# Mutating a minibinder against a MIP18 family-like protein

The binder covers a surface with two parts on its target, a MIP18 family-like domain-containing protein from Acetobacteraceae. One is a loop that mixes prolines and other hydrophobic residues with acidic ones. The other is a helix near the C-terminus, where alanines and leucines lie beside an aspartate.

Target sequence: MSDEAAITEQPAAAAAPVHAAWTPEGETPPPAPPAARVDEGKIIEMLKTVFDPEIPVDIYELGLIYAVEIADDGRVKIEMTLTTPSCPSAQELPGQVEEAVRMVPGVTDVQVEVVWDPPWDPSRMSEDARLALNMY

The binder has 70 residues and meets this surface with its second and third helices.

Starting design: QSYFFRAYKRFLKNPGGFEELLRAFQELMREYFEVMEHPKSREEAERMRQLAKRGWKLFREALRIWQALQ

Predicted starting complex, target first:
């Protein structure tokens, strides 16, 4: 007649879990990475809060930021320059950049490197900054 | 009461006036650089610096608004 022993595990209707914890976990991708990758746009917005000590324009629109490197683990490296190497107040800018960038969600570490090549000149300003400043 | 800030308020009501706002901002920057070349006091220099920084922030926002309307 029948083999009732199999009834309770009636597999038929179910793809009964011959195993188990059916979920698609066996084939799921790796767990979500820790925190979504840091959003570069948010880094740029924070850089726009940092002002040059002599020119009252943010350092991003001035073209002082040469590179933004974001690692998958939240480390951020900023390469930047200064409008002049001799300005004493400009020496505080790298610290201000670090503080601003560290506020972005997901950032785990910030390295700010000041570079001098290529040297900055006014042609590196954004077109918006050049428009705003060139006619005074 | 700088002319730029009044021009900014007019721009918010009618964004077709961006050229007036641009000229007003450029005038604010010219005044800033004149003051900073020969400041009469530390307090005047700081006041002008804060006005110029606020002006730049508002000008950037106005530019974003105007560009979105083009």

All structures and binding outcomes described here come from computation, and none has been measured. Each step mutates the running best, initially the starting design, and is compared with it. Mutations always refer to the binder, and they carry forward only where stated.

## Step 1: F25I/Q26W

Q: On binder helix 2, F25 and Q26 rest against target A132, and Q26 hydrogen-bonds to the backbone of target L131. How does F25I/Q26W fare?

A: It ranks far lower, with no reliable binding pose. Tryptophan may be too bulky to reproduce glutamine's backbone bond, although the isoleucine could also contribute.

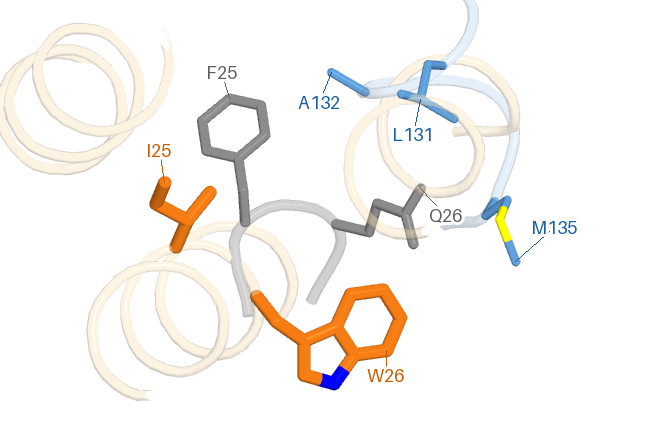
F25I/Q26W overlaid on the earlier pose near target L131, A132 and M135, with old side chains gray, new ones orange and target residues blue. Each close-up shows one of several predicted models, with close polar atoms joined by dashes; only those that persist from model to model count as bonds in the text.

## Step 2: M36R/Q67R

Q: Binder M36, on helix 2, has no consistent target partner, while Q67, on helix 3, only grazes target D128. What follows from M36R/Q67R?

A: Predicted affinity rises sharply, and both mutations enter the running best. Binder R36 forms a salt bridge with target E54 and hydrogen-bonds to its backbone, while binder R67 pairs with target D128. Long, positive side chains probably help by reaching acids on both parts of the site, though their separate contributions are unknown.

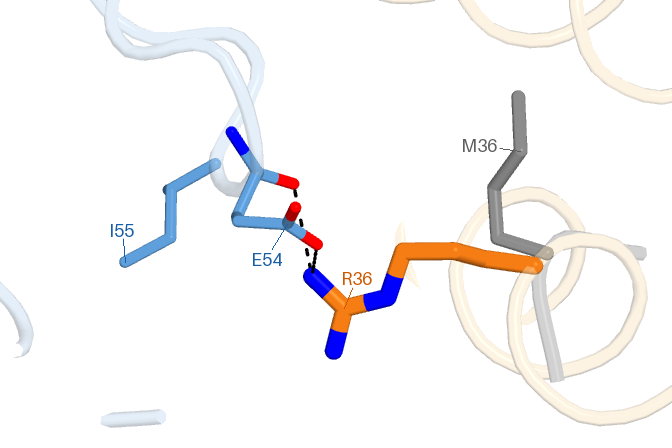
M36R beside target E54 and I55.

## Step 3: R49L/W56N

Q: On binder helix 3, R49 hydrogen-bonds to the backbone of target D52 and P53. Binder W56 lies against target F51, V57, E61, A129 and A132 and hydrogen-bonds to D58. What does R49L/W56N do?

A: The modelled interaction gets much weaker, and the binder cannot be placed with confidence. Leucine's side chain cannot form hydrogen bonds, and asparagine lacks a broad ring to span the target's loop and helix. Either loss could be responsible.

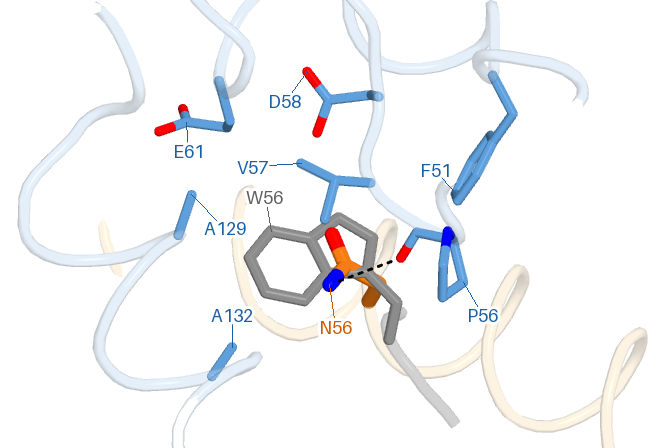
W56N among target F51, V57, D58, E61 and A132.

## Step 4: R30K/Y32K

Q: On binder helix 2, R30 brushes target Y136, while Y32 leans on target P56 and hydrogen-bonds to the E54 backbone. Where does R30K/Y32K rank?

A: Far lower, and its pose is uncertain. R30K keeps the charge at a marginal contact, so the likelier cause is Y32K, which takes a flat ring away from the target's proline.

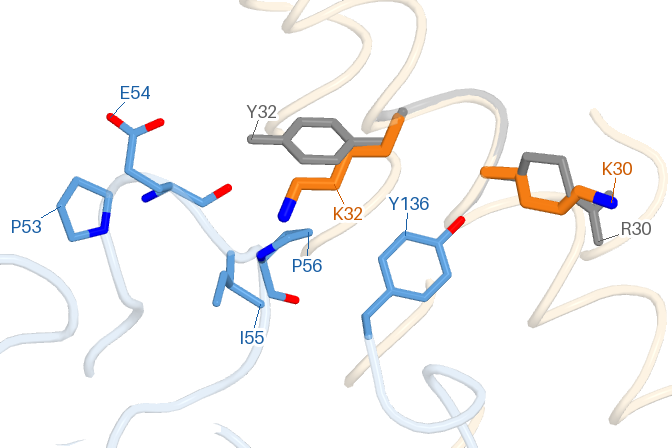
R30K/Y32K overlaid on the earlier pose, with target E54, P56 and Y136.

## Step 5: Q26A/R30D

Q: Binder Q26 hydrogen-bonds to the backbone of target L131, and binder R30 just reaches target Y136. How does the calculation treat Q26A/R30D?

A: The pair is strongly disfavored, and no dependable pose emerges. Alanine cannot make the side-chain hydrogen bond, and aspartate brings negative charge toward an acidic target. Both may matter.

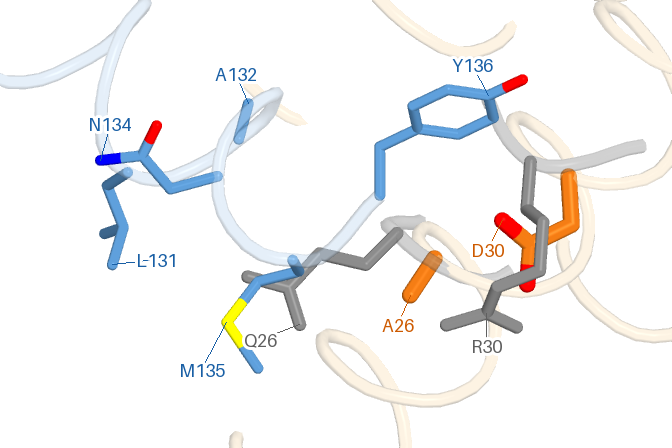
Q26A/R30D near target L131, A132 and Y136.

## Step 6: R36Y/W56N

Q: Binder R36 holds target E54 through a salt bridge and a backbone hydrogen bond, while binder W56 spans target F51, V57 and A132. What happens with R36Y/W56N?

A: Predicted affinity falls steeply, leaving no trustworthy pose. Removing both a positive charge and a large buried ring probably loosens the hold on the target loop, but neither effect is isolated.

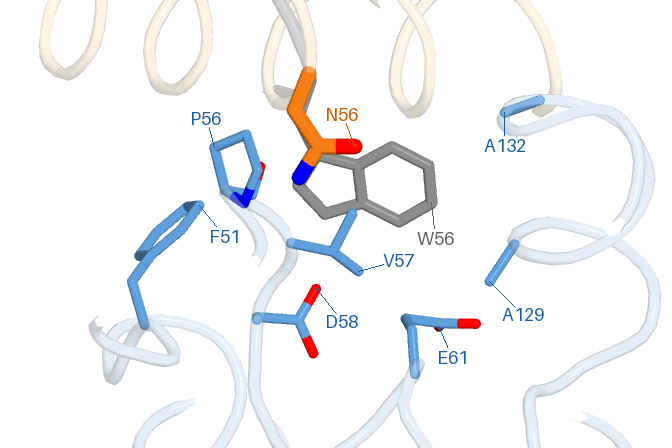
W56N overlaid on the earlier pose, with target F51, V57, D58 and A132.

## Step 7: R36H/W56Y

Q: Binder R36 pairs with target E54, and the partners of binder W56 include target F51, D58 and A129. How does R36H/W56Y compare?

A: It ranks far below the running best. Binder H36 finds no lasting contact, and Y56 keeps target V57, E61 and A132 but loses F51, D58 and A129. Histidine, shorter than arginine and mostly uncharged, seems poorly suited to target E54, and the tyrosine may add to the cost.

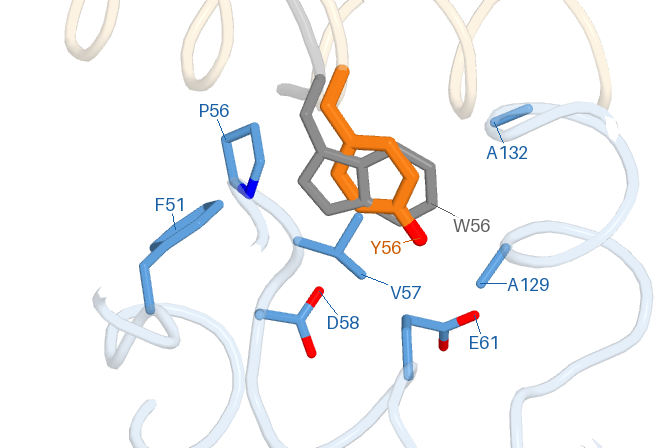
W56Y among target F51, V57, E61 and A132.

## Step 8: F25M

Q: The ring of binder F25 sits against target A132. What is the effect of F25M alone?

A: The modelled interaction gets stronger, and F25M joins M36R/Q67R in the running best. Binder M25 still touches target A132, and binder W56 now also reaches target D128. Flexible methionine might let the helices settle differently, but the contacts offer no clear explanation.

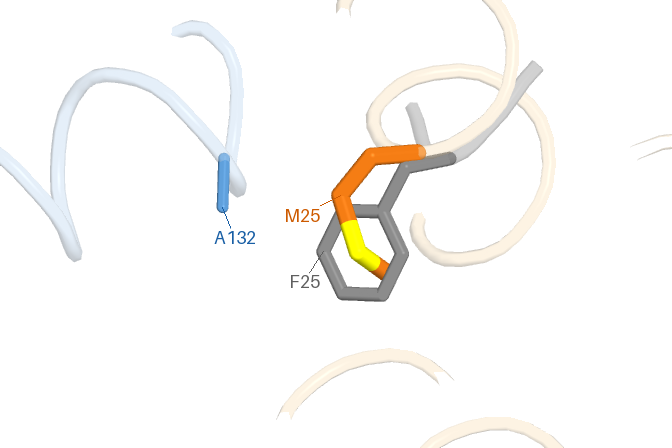
F25M beside target A132.

## Step 9: K53W

Q: Binder K53, on helix 3, lies along target F51 and P56. How does K53W change predicted affinity?

A: It falls sharply. The binder adopts a different pose, with W53 against target M46 and T49. The large, rigid ring probably does not fit where lysine's slender chain runs along the loop.

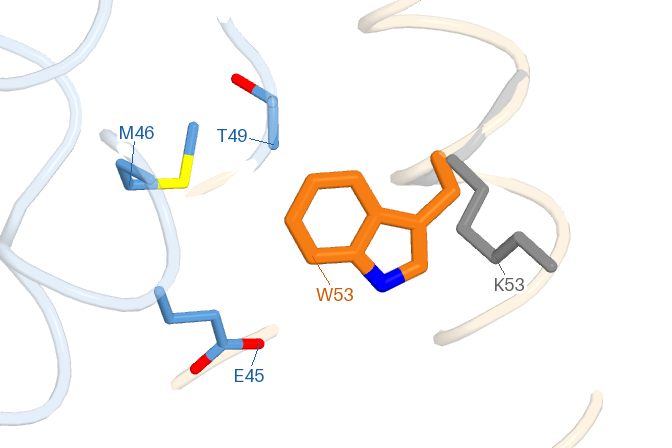
K53W with target E45, M46 and T49, the earlier binder overlaid on the variant's pose.

## Step 10: W56Y

Q: Binder W56 touches target F51, V57, E61, D128, A129 and A132 and hydrogen-bonds to D58. What does W56Y do on its own?

A: The modelled interaction gets weaker. Y56 retains target V57, E61 and A132 but loses the rest, and binder R60 gives up its bond to the backbone of target K48 while lying near that residue's like charge. The smaller ring, tipped with a polar hydroxyl, may sit less comfortably here. The drop is milder than in step 7, which suggests that R36H carries a cost of its own.

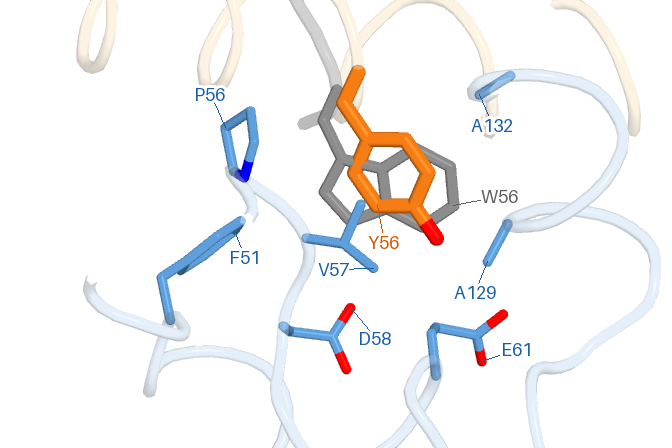
W56Y with target F51, V57, D58, E61 and A132.

## Step 11: K53T/W56Y

Q: Binder K53 contacts target F51 and P56, and W56, a helical turn away, bridges the target's loop and helix. Where does K53T/W56Y land?

A: It ranks lower. Binder T53 touches target F51, and binder Y56 touches target F51, V57 and A132, but binder R49 loses its bonds to the loop backbone. Tyrosine may again be the liability, and keeping its contact with target F51 is not enough to rescue this pair.

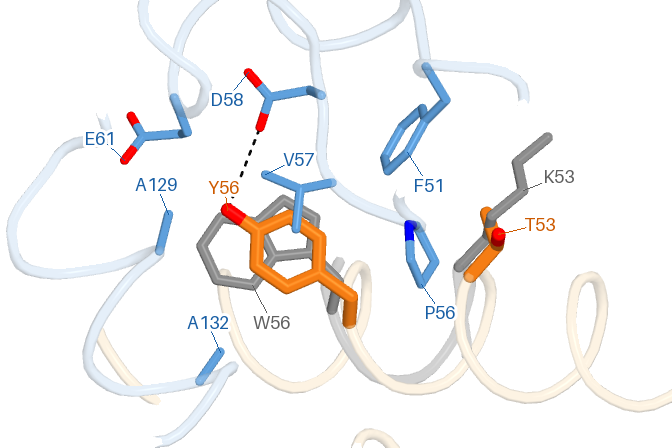
K53T/W56Y near target F51, P56, V57 and A132.

## Step 12: Y32L/A52I

Q: Binder Y32 on helix 2 and A52 on helix 3 both meet target P56, and Y32 also bonds to the backbone of target E54. What comes of Y32L/A52I?

A: The calculation strongly disfavors it and settles on no convincing pose. Leucine lacks tyrosine's ring and hydroxyl, while branched isoleucine may crowd the proline. Hydrophobic character alone appears insufficient here.

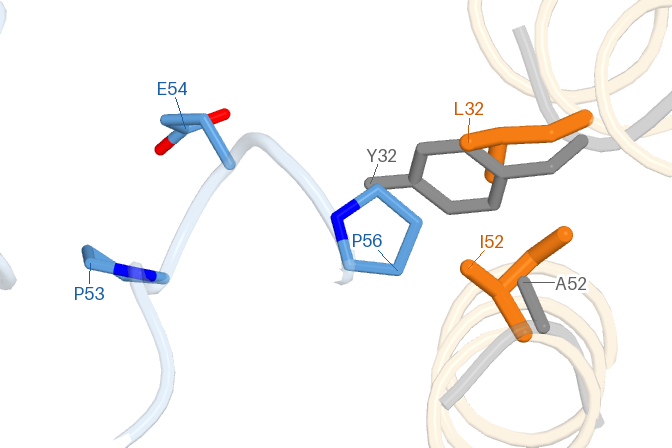
Y32L/A52I overlaid on the earlier pose, with target P53, E54 and P56.

## Step 13: Y32F/K57R

Q: Binder Y32 covers target P56 and bonds to the E54 backbone, while binder K57, on helix 3, rests on target F51. How does Y32F/K57R perform?

A: Predicted affinity falls a long way, and the pose becomes unreliable, although both mutations are conservative. Phenylalanine lacks only the hydroxyl, which points to the backbone hydrogen bond as important. A cost from K57R cannot be excluded.

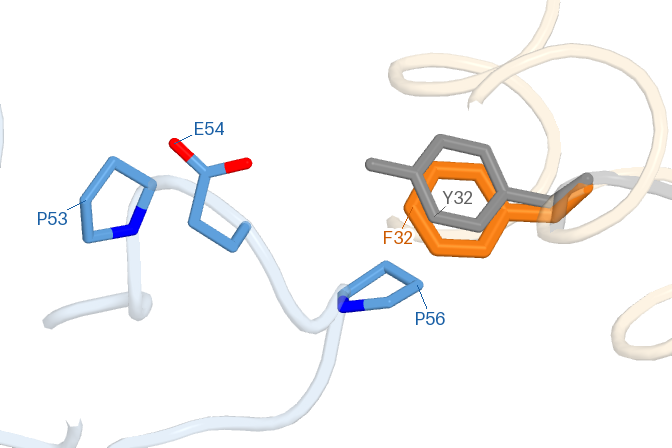
Y32F overlaid on the earlier pose beside target P53, E54 and P56.

## Step 14: M25V

Q: Binder M25 contacts target A132. What happens with the shorter, branched side chain of M25V?

A: Predicted affinity is about unchanged, and the running best keeps methionine. V25 also touches target A132, though binder R60 loses its bond to the backbone of target K48. This contact apparently does not require methionine, and the tolerance of valine makes Q26W the likelier problem in step 1.

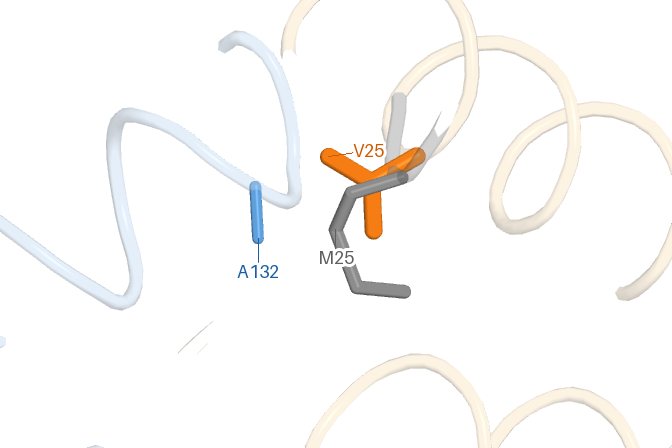
M25V beside target A132.

## Step 15: R49Y/W56F

Q: Binder R49 touches target P53 and bonds to the backbone of D52 and P53. Binder W56 lies between the target's loop and helix, bonding to D58. How does R49Y/W56F rank?

A: Higher, and both mutations pass into the running best. Binder Y49 keeps the bond to the target D52 backbone and lies against P53 and P56. Binder F56 retains target F51, V57, E61 and A132, without the D58 bond.

Aromatic rings pair well with prolines, which may favor Y49. Phenylalanine may suit position 56 better than tyrosine because it has no hydroxyl to accommodate. Neither mutation is tested alone, so one could also be offsetting a cost of the other.

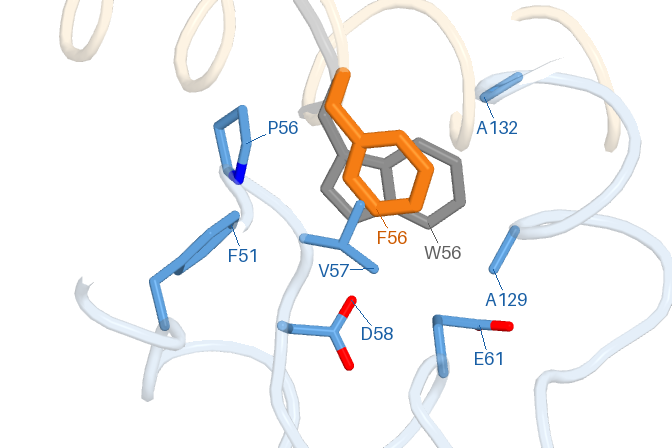
W56F among target F51, V57, E61 and A132.

## Step 16: K53M/F59M

Q: On binder helix 3, K53 meets target F51 and F59 covers target A132. What does K53M/F59M bring?

A: The modelled interaction gets far weaker, with no well-defined pose. Losing a positive charge near the acidic loop could be responsible, as could losing the flat ring over the target helix.

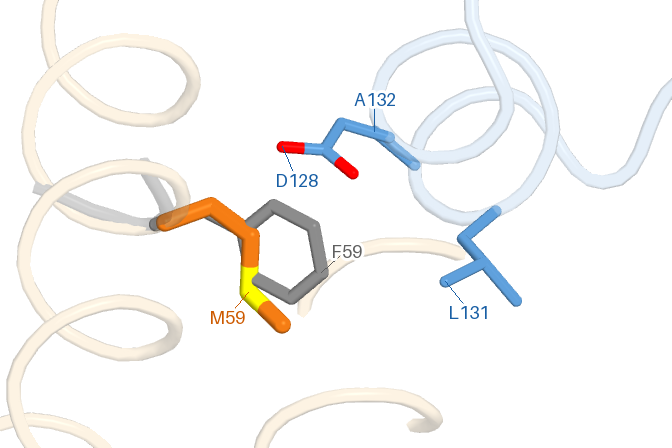
F59M overlaid on the earlier pose, with target D128, L131 and A132.

## Step 17: M25Y/L63H

Q: Binder M25 touches target A132, and binder L63, on helix 3, touches target D128. How does M25Y/L63H compare?

A: It ranks about level, so neither mutation is kept. Binder Y25 still meets target A132, while binder H63 contacts target E127 and D128 and hydrogen-bonds to D128. The added bond may only repay the cost of stripping water from polar groups, or the two mutations may cancel out.

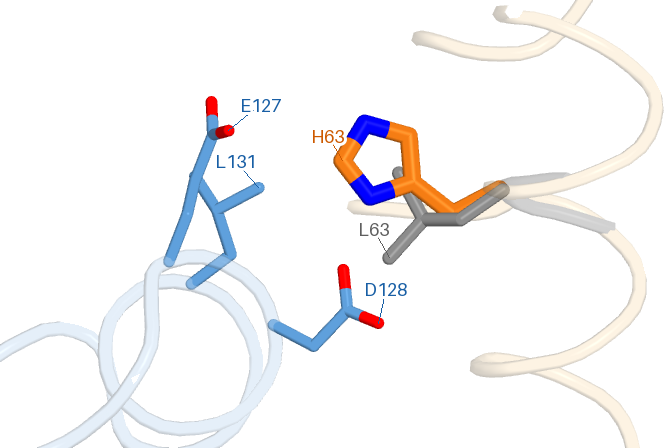
L63H near target E127, D128 and L131.

## Step 18: R36H/K53D

Q: Binder R36 engages both the side chain and backbone of target E54, and binder K53 lies on target F51. What results from R36H/K53D?

A: The pair is heavily disfavored by the calculation, and the binder's placement is uncertain. Removing two positive charges and adding a negative one probably works against a target loop carrying D52, E54 and D58.

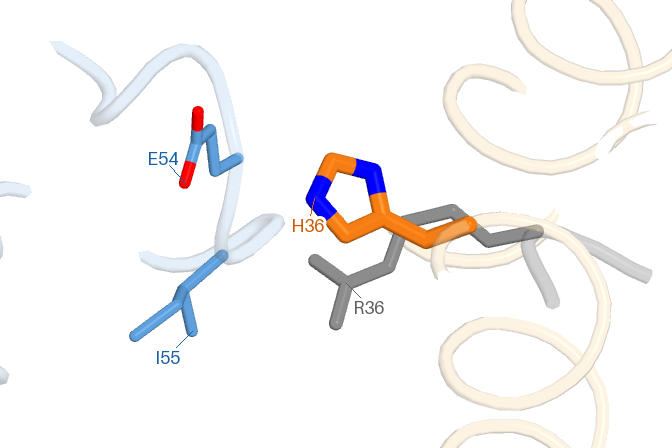
R36H beside target E54 and I55.

## The overall best design

The best design is the one from step 15, carrying F25M/M36R/R49Y/W56F/Q67R. It ranks far higher than the start, and its interface is predicted with confidence.

Final sequence: QSYFFRAYKRFLKNPGGFEELLRAMQELMREYFEVREHPKSREEAERMYQLAKRGFKLFREALRIWRALQ

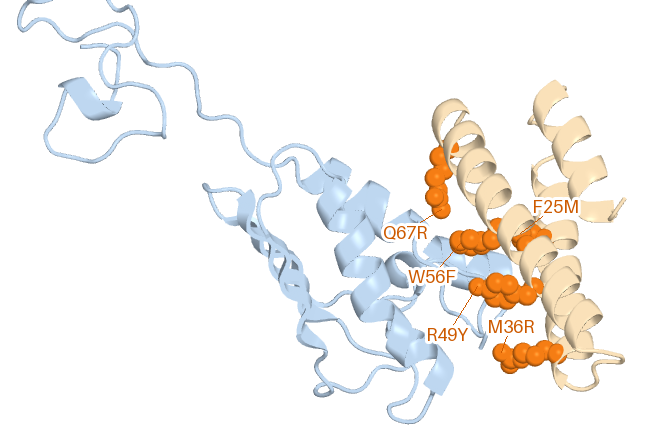
The whole final complex, with the target pale blue, the binder pale orange and the side chains of F25M/M36R/R49Y/W56F/Q67R as orange spheres.

## What this target wants from a binder

At the target loop, the predictions favor rings that cover prolines while hydrogen-bonding to the backbone, as binder Y32 and Y49 do, with a small A52 and a slender, positive K53 alongside. Binder position 56 links the target's loop and helix and suits a largely nonpolar aromatic residue: tryptophan, or phenylalanine in the company of Y49. Arginines at binder positions 36 and 67 are favored as a pair, reaching target E54 and D128, while binder R60, never varied, pairs with target D58.

At the target helix, the favored designs keep binder Q26 for the backbone of target L131 and binder F59 over target A132. Binder position 25 is more permissive, with methionine ranking above phenylalanine and about level with valine.

The predictions argue against tryptophan at binder position 53 and tyrosine at 56. On the less certain evidence of paired mutations, they also discourage asparagine at 56, removing the hydrogen-bonding groups of Q26 or Y32, and giving up positive charge near the acidic loop.